# Mutating a minibinder against an archaeal CopG domain protein

A phenylalanine in the target's last helix presents its aromatic ring to helices 2 and 3 of a 78-residue minibinder. The target is an archaeal ribbon-helix-helix protein, of the CopG domain-containing type.

Target sequence: MSEISITAPEDIEIKIKMLAAGLHMDRSTVIRSIIDVGVRQKLIEYSLNQFMEKKVSLAKAAEIAGISIREMLDILNEKGIPLHISQKSIMKDFEAAMQ

Starting binder: SIIDELEKLKKKFKKLEKKADGKNKKKAKKFINVLEKAIYLAEQQEKKGVDDESFNKWANRLIKKLKKAAKMLKKAMQ

Folding the sequences together gives this model.
Amino acid sequence: MSEISITAPEDIEIKIKMLAAGLHMDRSTVIRSIIDVGVRQKLIEYSLNQFMEKKVSLAKAAEIAGISIREMLDILNEKGIPLHISQKSIMKDFEAAMQ
Amino acid sequence: SIIDELEKLKKKFKKLEKKADGKNKKKAKKFINVLEKAIYLAEQQEKKGVDDESFNKWANRLIKKLKKAAKMLKKAMQ
Repeated sequence: MSEISITAPEDIEIKIKMLAAGLHMDRSTVIRSIIDVGVRQKLIEYSLNQFMEKKVSLAKAAEIAGISIREMLDILNEKGIPLHISQKSIMKDFEAAMQ
Repeated sequence: SIIDELEKLKKKFKKLEKKADGKNKKKAKKFINVLEKAIYLAEQQEKKGVDDESFNKWANRLIKKLKKAAKMLKKAMQ
């Protein structure tokens, strides 16, 4: 476990205080949960960009985002991004897995 | 059905992955990725509502190969 220290705008601190009070949670727990959501969201965005730029495979993108390939496929489909999954590409992946 | 067979195999490889370590664990993960992609294609084929013998032949061949791969991986872990 490590510490992260940042300075937040005052209106953000007020909203965090309101959430902590309303949810009966301490401030650190509220901040931690928000950071977890944000990090997950940013990793999905980053991994999708890497995949679309052909810098990583679909499997690597899912690994970076910390989600399954099926979840990544669902996200790509929802966003209308063309999927280049074919019988041929699946057989290539199978042969690679056999090595 | 093809999807049922692929889902059964995915469960089998997930069990192998859980028991495996090192290289064998990485192999199991790669086979699970193959299965998730194959299931996705099979579901898209089913949505078309048209029986495709070429696709079915390919899928059954992949299933046969994956069954053999599961046996090989299980033996390698012993």

All structures and binding changes are computed predictions, unconfirmed by measurement. Mutations always refer to the binder.

## 1. I3L, E36D, I39L

In the starting binder, I3 has no lasting contact, E36 hydrogen-bonds to the backbone of target I69 and R70, and I39 grazes R70. Given I3L, E36D and I39L, predicted binding rises, and this design becomes the running best.

Binder D36 and L39 now rest against target R70, which gains a salt bridge with binder E7. Better enclosure of this arginine may explain the joint gain.

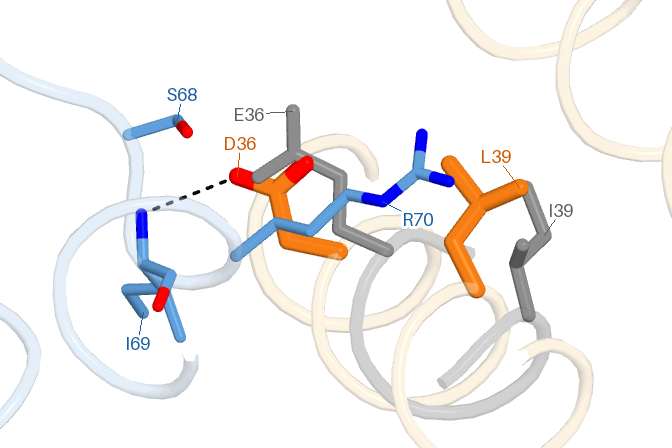
E36D and I39L near target I69 and R70, with old side chains gray, new ones orange and target residues blue. The close-ups each come from a single predicted structure, whose polar contacts are dashed; the text follows the consensus of the predictions, so the two can differ.

## 2. Y40I, Q44K, K65L

Binder Y40 touches target L73 and I85, Q44 brushes target N77, and K65 lies against target M91 and F94. Together, Y40I, Q44K and K65L lower predicted affinity and are discarded.

I40 meets target L58 and I85, and K44 reaches target L73, but L65 retains only F94. Losing the binder's E7 salt bridge and D36 hydrogen bond may outweigh the new contacts.

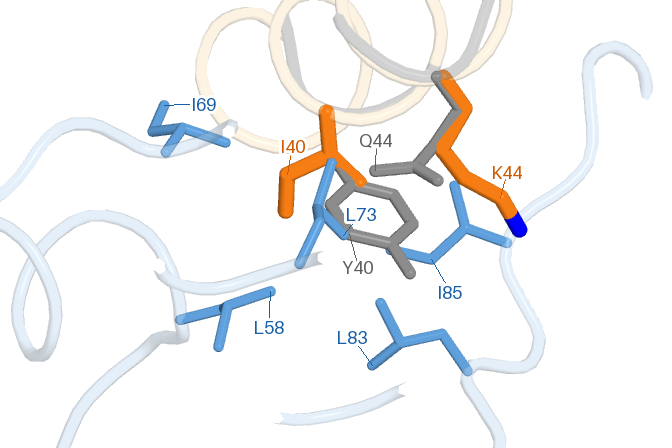
Y40I and Q44K near target L58, L73 and I85, with the old binder overlaid on the new pose.

## 3. K10V, Y40I, E43S

Binder K10 skims target S68, Y40 contacts target L73 and I85, and E43 pairs with target R70 but sits near the like-charged D74. After K10V, Y40I and E43S, the binder is predicted to bind tighter and becomes the running best.

V10 remains marginal, while I40 nestles among target F51, L73, L76, L83 and I85. S43 hydrogen-bonds to target N77, and binder D4 pairs with target R70. Better hydrophobic packing and less repulsion plausibly contribute, although design 2 shows that Y40I does not guarantee a gain.

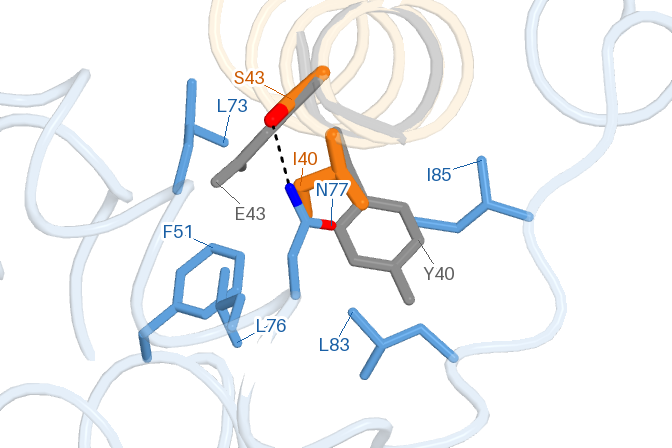
Y40I and E43S near target F51, L73, N77 and I85, with the old binder overlaid on the new pose.

## 4. E7A, S43T, L66F

Binder E7 pairs with target R70, S43 bonds to target N77, and L66 touches target F94. The predicted affinity conferred by E7A, S43T and L66F trails far behind that of the running best, which stays.

F66 still touches F94, but A7 loses the salt bridge and T43 the hydrogen bond. These polar losses are a likely cause.

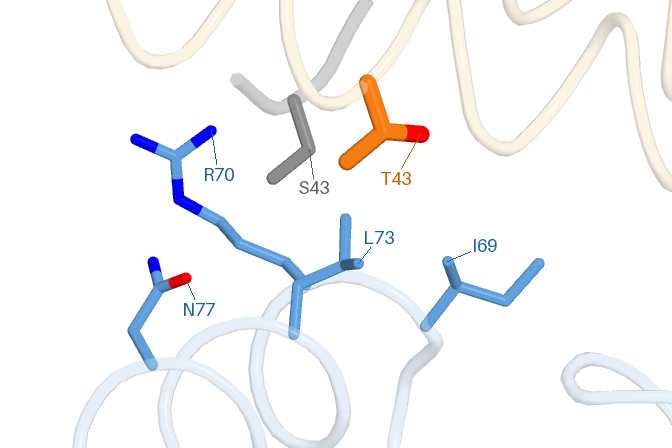
S43T near target L73 and N77.

## 5. K27R, S43N, F55W

Binder K27 hydrogen-bonds to the backbone of target M98, S43 bonds to target N77, and F55 grazes target Q87. The variant with K27R, S43N and F55W is predicted to engage the target about as strongly as the running best and is not kept.

R27 bonds to the target backbone from A97 to Q99, N43 to that of L73, and W55 leans on Q87. The added hydrogen bonds may merely replace bonds to water.

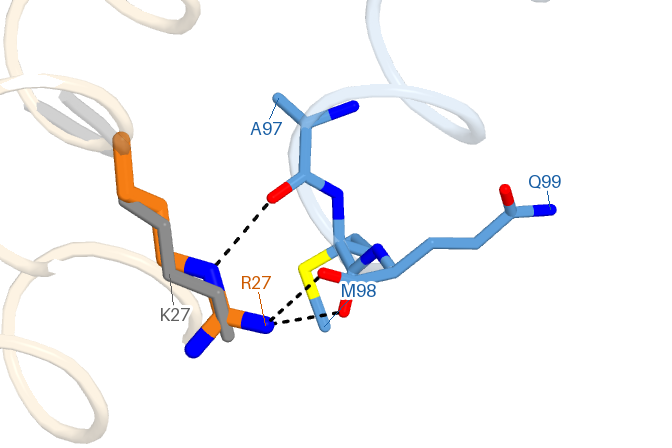
K27R near target A97, M98 and Q99.

## 6. K37H, I40K, L41Y

Binder K37 forms a salt bridge with target D93, I40 fills the hydrophobic patch, and L41 touches target I85, Q87 and I90. With K37H, I40K and L41Y, the complex is expected to form far less readily, and the design is dropped.

H37 loses the salt bridge, and K40 leaves target F51 and L73. New hydrogen bonds to target N77 and Q87 apparently cannot offset these losses and the probable cost of placing a charge among nonpolar residues.

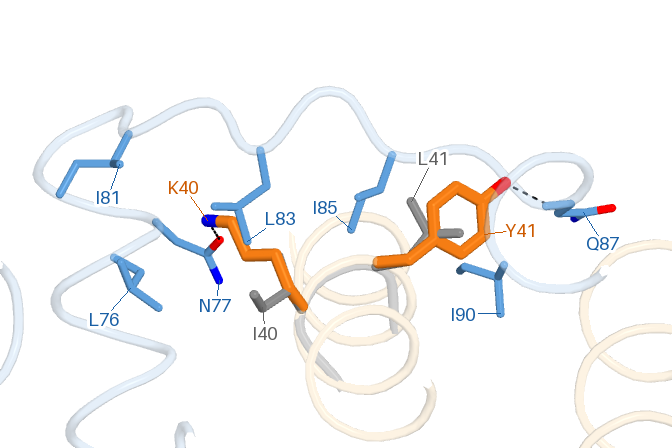
I40K and L41Y near target L76, N77, I85 and Q87.

## 7. K27M, S43D, Q44K

Binder K27 bonds to the backbone of target M98, while S43 bonds to target N77 and Q44 brushes it. Given K27M, S43D and Q44K, predicted binding stays about level, and the running best stands.

The hydrogen bonds disappear, D43 approaches target D74, and K44 remains peripheral. These bonds therefore seem dispensable, which points toward E7A or L66F in design 4.

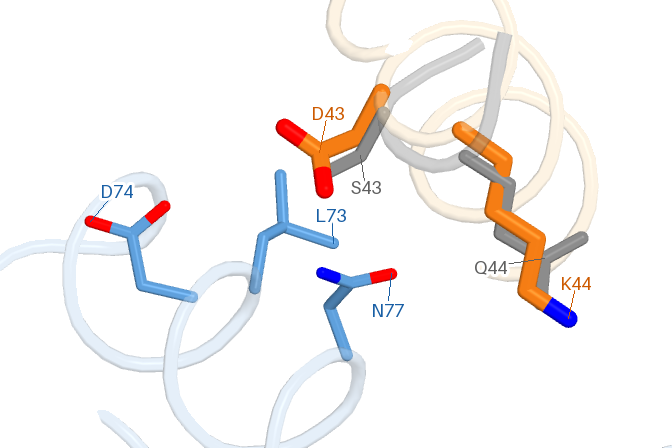
S43D and Q44K near target L73, D74 and N77.

## 8. F31L, S43D, Q44K

Binder F31 lies against target F94, A97 and M98, while S43 and Q44 adjoin target N77. F31L, S43D and Q44K leave predicted affinity essentially unchanged and are not adopted.

D43 again nears target D74, and K44 has no stable partner. L31 keeps the ring's partners, suggesting that an aliphatic side chain suffices here.

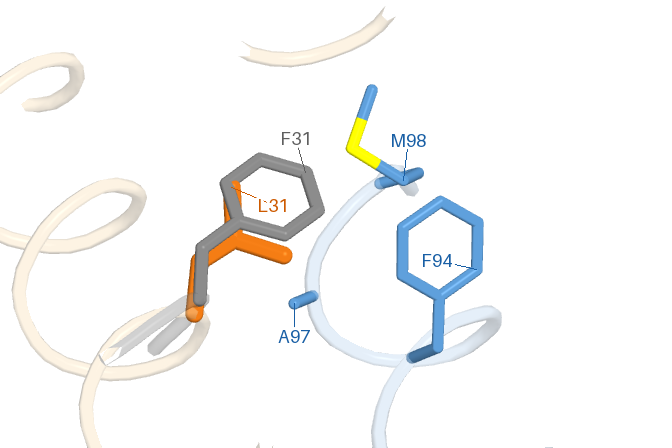
F31L near target F94, A97 and M98.

## 9. L3Q, I32F, K37R

Binder L3 touches target R70, I32 skims target S57, and K37 pairs with target D93. After L3Q, I32F and K37R, the binder is predicted to bind more loosely and is set aside.

Q3 and R37 preserve their contacts, while F32 has none. Binder E7 loses its packing against target R70, and binder K14 leaves target A59, but the cause is unclear.

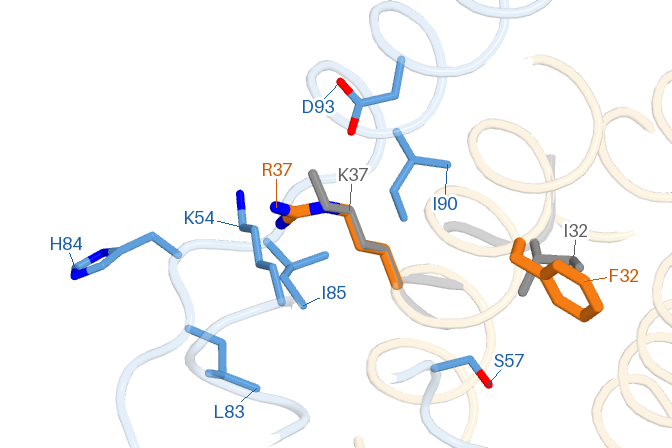
K37R and I32F near target S57, I85, I90 and D93.

## 10. D36M, L39I, L62G

In the running best, D36 touches target F51 and bonds to the backbone of target L58. Binder L39 covers target L58 and L73, and L62 meets target M91. The computed affinity with D36M, L39I and L62G falls far short of the running best, which is retained.

M36 shifts to target I69, and I39 and G62 disengage. The lost hydrogen bond and packing probably both matter, and glycine may also destabilize helix 3.

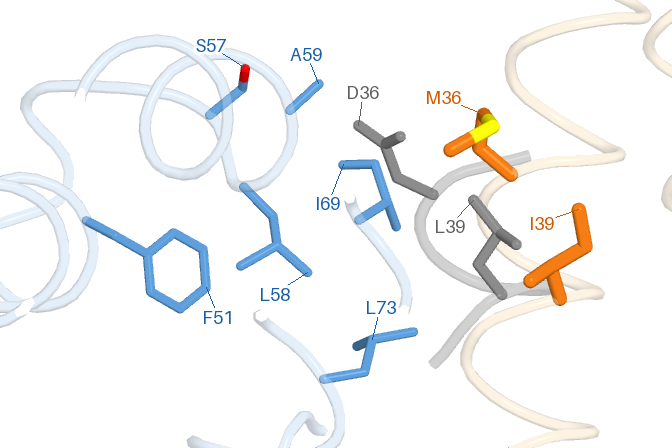
D36M and L39I near target F51, L58, I69 and L73.

## 11. K27E, K30Q, K37R

Binder K27, K30 and K37 contact target M98, A97 and D93, respectively. The variant with K27E, K30Q and K37R is modelled as binding about as strongly as the running best and does not replace it.

E27 loses the backbone bond, Q30 keeps A97, and R37 retains the salt bridge while bonding to target S89. Arginine thus seems an adequate substitute at 37.

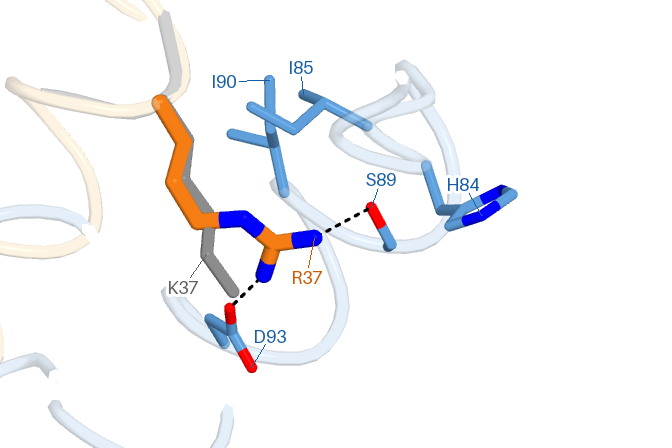
K37R near target S89, I90 and D93.

## 12. L3I, F31H, D36K

Binder L3 touches target R70, F31 spans target F94, A97 and M98, and D36 contacts target F51 and L58. With L3I, F31H and D36K, the complex is expected to form much less readily, and the design is discarded.

I3 and K36 disengage, H31 loses M98, and binder D4 no longer pairs with R70. Lysine cannot accept a hydrogen bond as aspartate can, which may explain part of the loss.

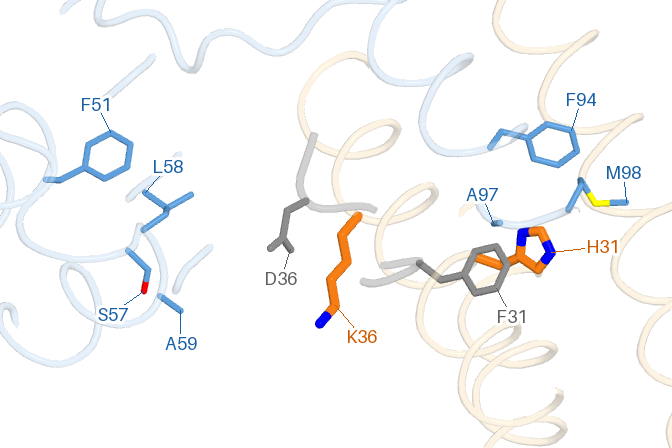
F31H and D36K near target F51, L58, F94 and M98.

## 13. K14A, N33K, D36A

Binder K14 rests on target A59, N33 grazes target D93, and D36 bonds to the backbone of target L58. Given K14A, N33K and D36A, predicted binding drops sharply, and the running best stays.

A14 and K33 lack stable contacts, and A36 touches L58 without bonding to it. Every replacement of D36 accompanies a large loss, suggesting an anchoring role, though none is tested alone.

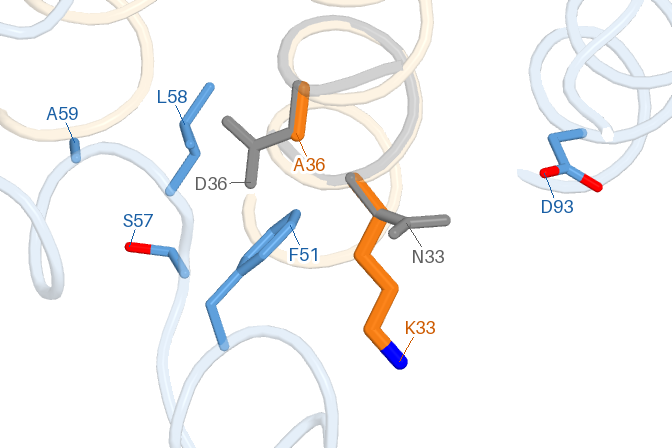
D36A and N33K near target F51, L58 and D93.

## 14. F31L, L39M, K47F

Binder F31 sits by target F94, L39 on target L58 and L73, and K47 against target N77. F31L, L39M and K47F keep predicted affinity roughly unchanged and are not carried forward.

L31 again preserves its packing, M39 touches target I69 and L73, and F47 extends to target E78. Flexible methionine appears able to stand in for leucine.

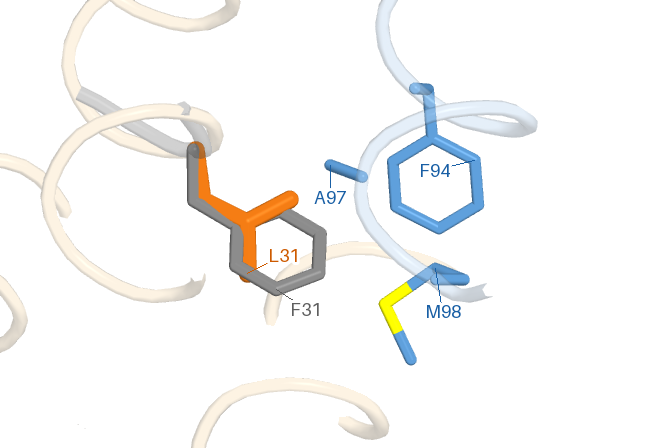
F31L beside target F94, A97 and M98.

## 15. D4L, L39F, K65R

Binder D4 pairs with target R70, L39 covers target L58 and L73, and K65 touches target M91 and F94. After D4L, L39F and K65R, the binder is predicted to bind far more loosely and is dropped.

F39 moves onto R70, which loses the D4 salt bridge and its packing with binder L3 and E7. This disruption probably outweighs a new salt bridge between R65 and target E95.

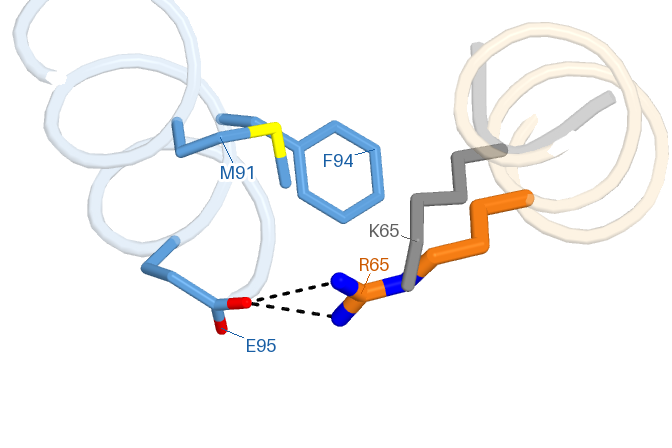
K65R near target M91, F94 and E95.

## 16. L39W, W58S, M72I

Binder L39 contacts target L58 and L73, binder W58 spans target Q87, I90 and M91, and M72 meets target M98. The predicted affinity conferred by L39W, W58S and M72I is far below that of the running best, which stands.

W39 touches target I69 and L73, S58 and I72 scarcely reach the target, and helix 1 loosens around target R70. Crowding at 39 and lost packing on helix 3 may both contribute.

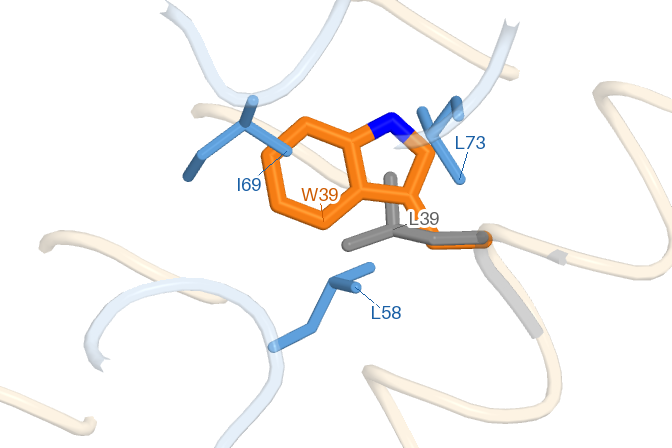
L39W near target L58, I69 and L73.

## The final design and what the target favors

Design 3 is the overall best. It carries I3L, K10V, E36D, I39L, Y40I and E43S, and is predicted to bind far better than the start, with a confidently modelled interface.

Final binder: SILDELEKLVKKFKKLEKKADGKNKKKAKKFINVLDKALILASQQEKKGVDDESFNKWANRLIKKLKKAAKMLKKAMQ

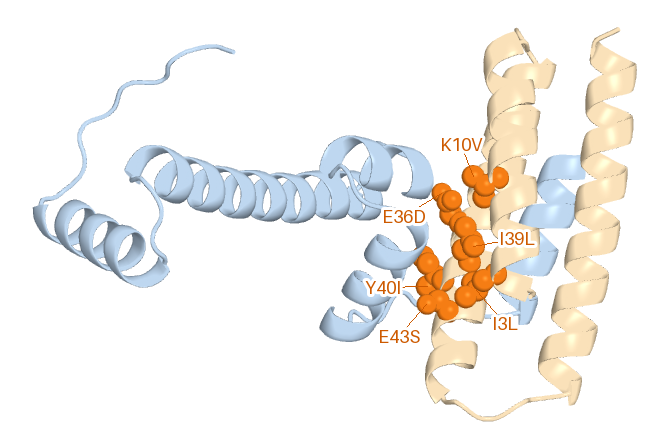
The final complex, with the target pale blue, the binder pale orange and side chains that differ from the start as orange spheres.

Because mutations come in groups, preferences at single positions are inferences. On binder helix 2, the predictions favor aspartate at 36 for the backbone of target L58, leucine or methionine at 39, isoleucine at 40 in the patch around target F51, and lysine or arginine at 37 opposite target D93. They also favor binder L3, D4 and E7 around target R70, phenylalanine or leucine at 31 against target F94, and large hydrophobic side chains at 58 and 62 against target M91.

Binder positions 27 and 43 tolerate varied chemistry. The predictions disfavor replacing D36, putting an aromatic ring at 39 or a charge at 40, removing the helix 1 acids, and trimming the hydrophobic face of helix 3.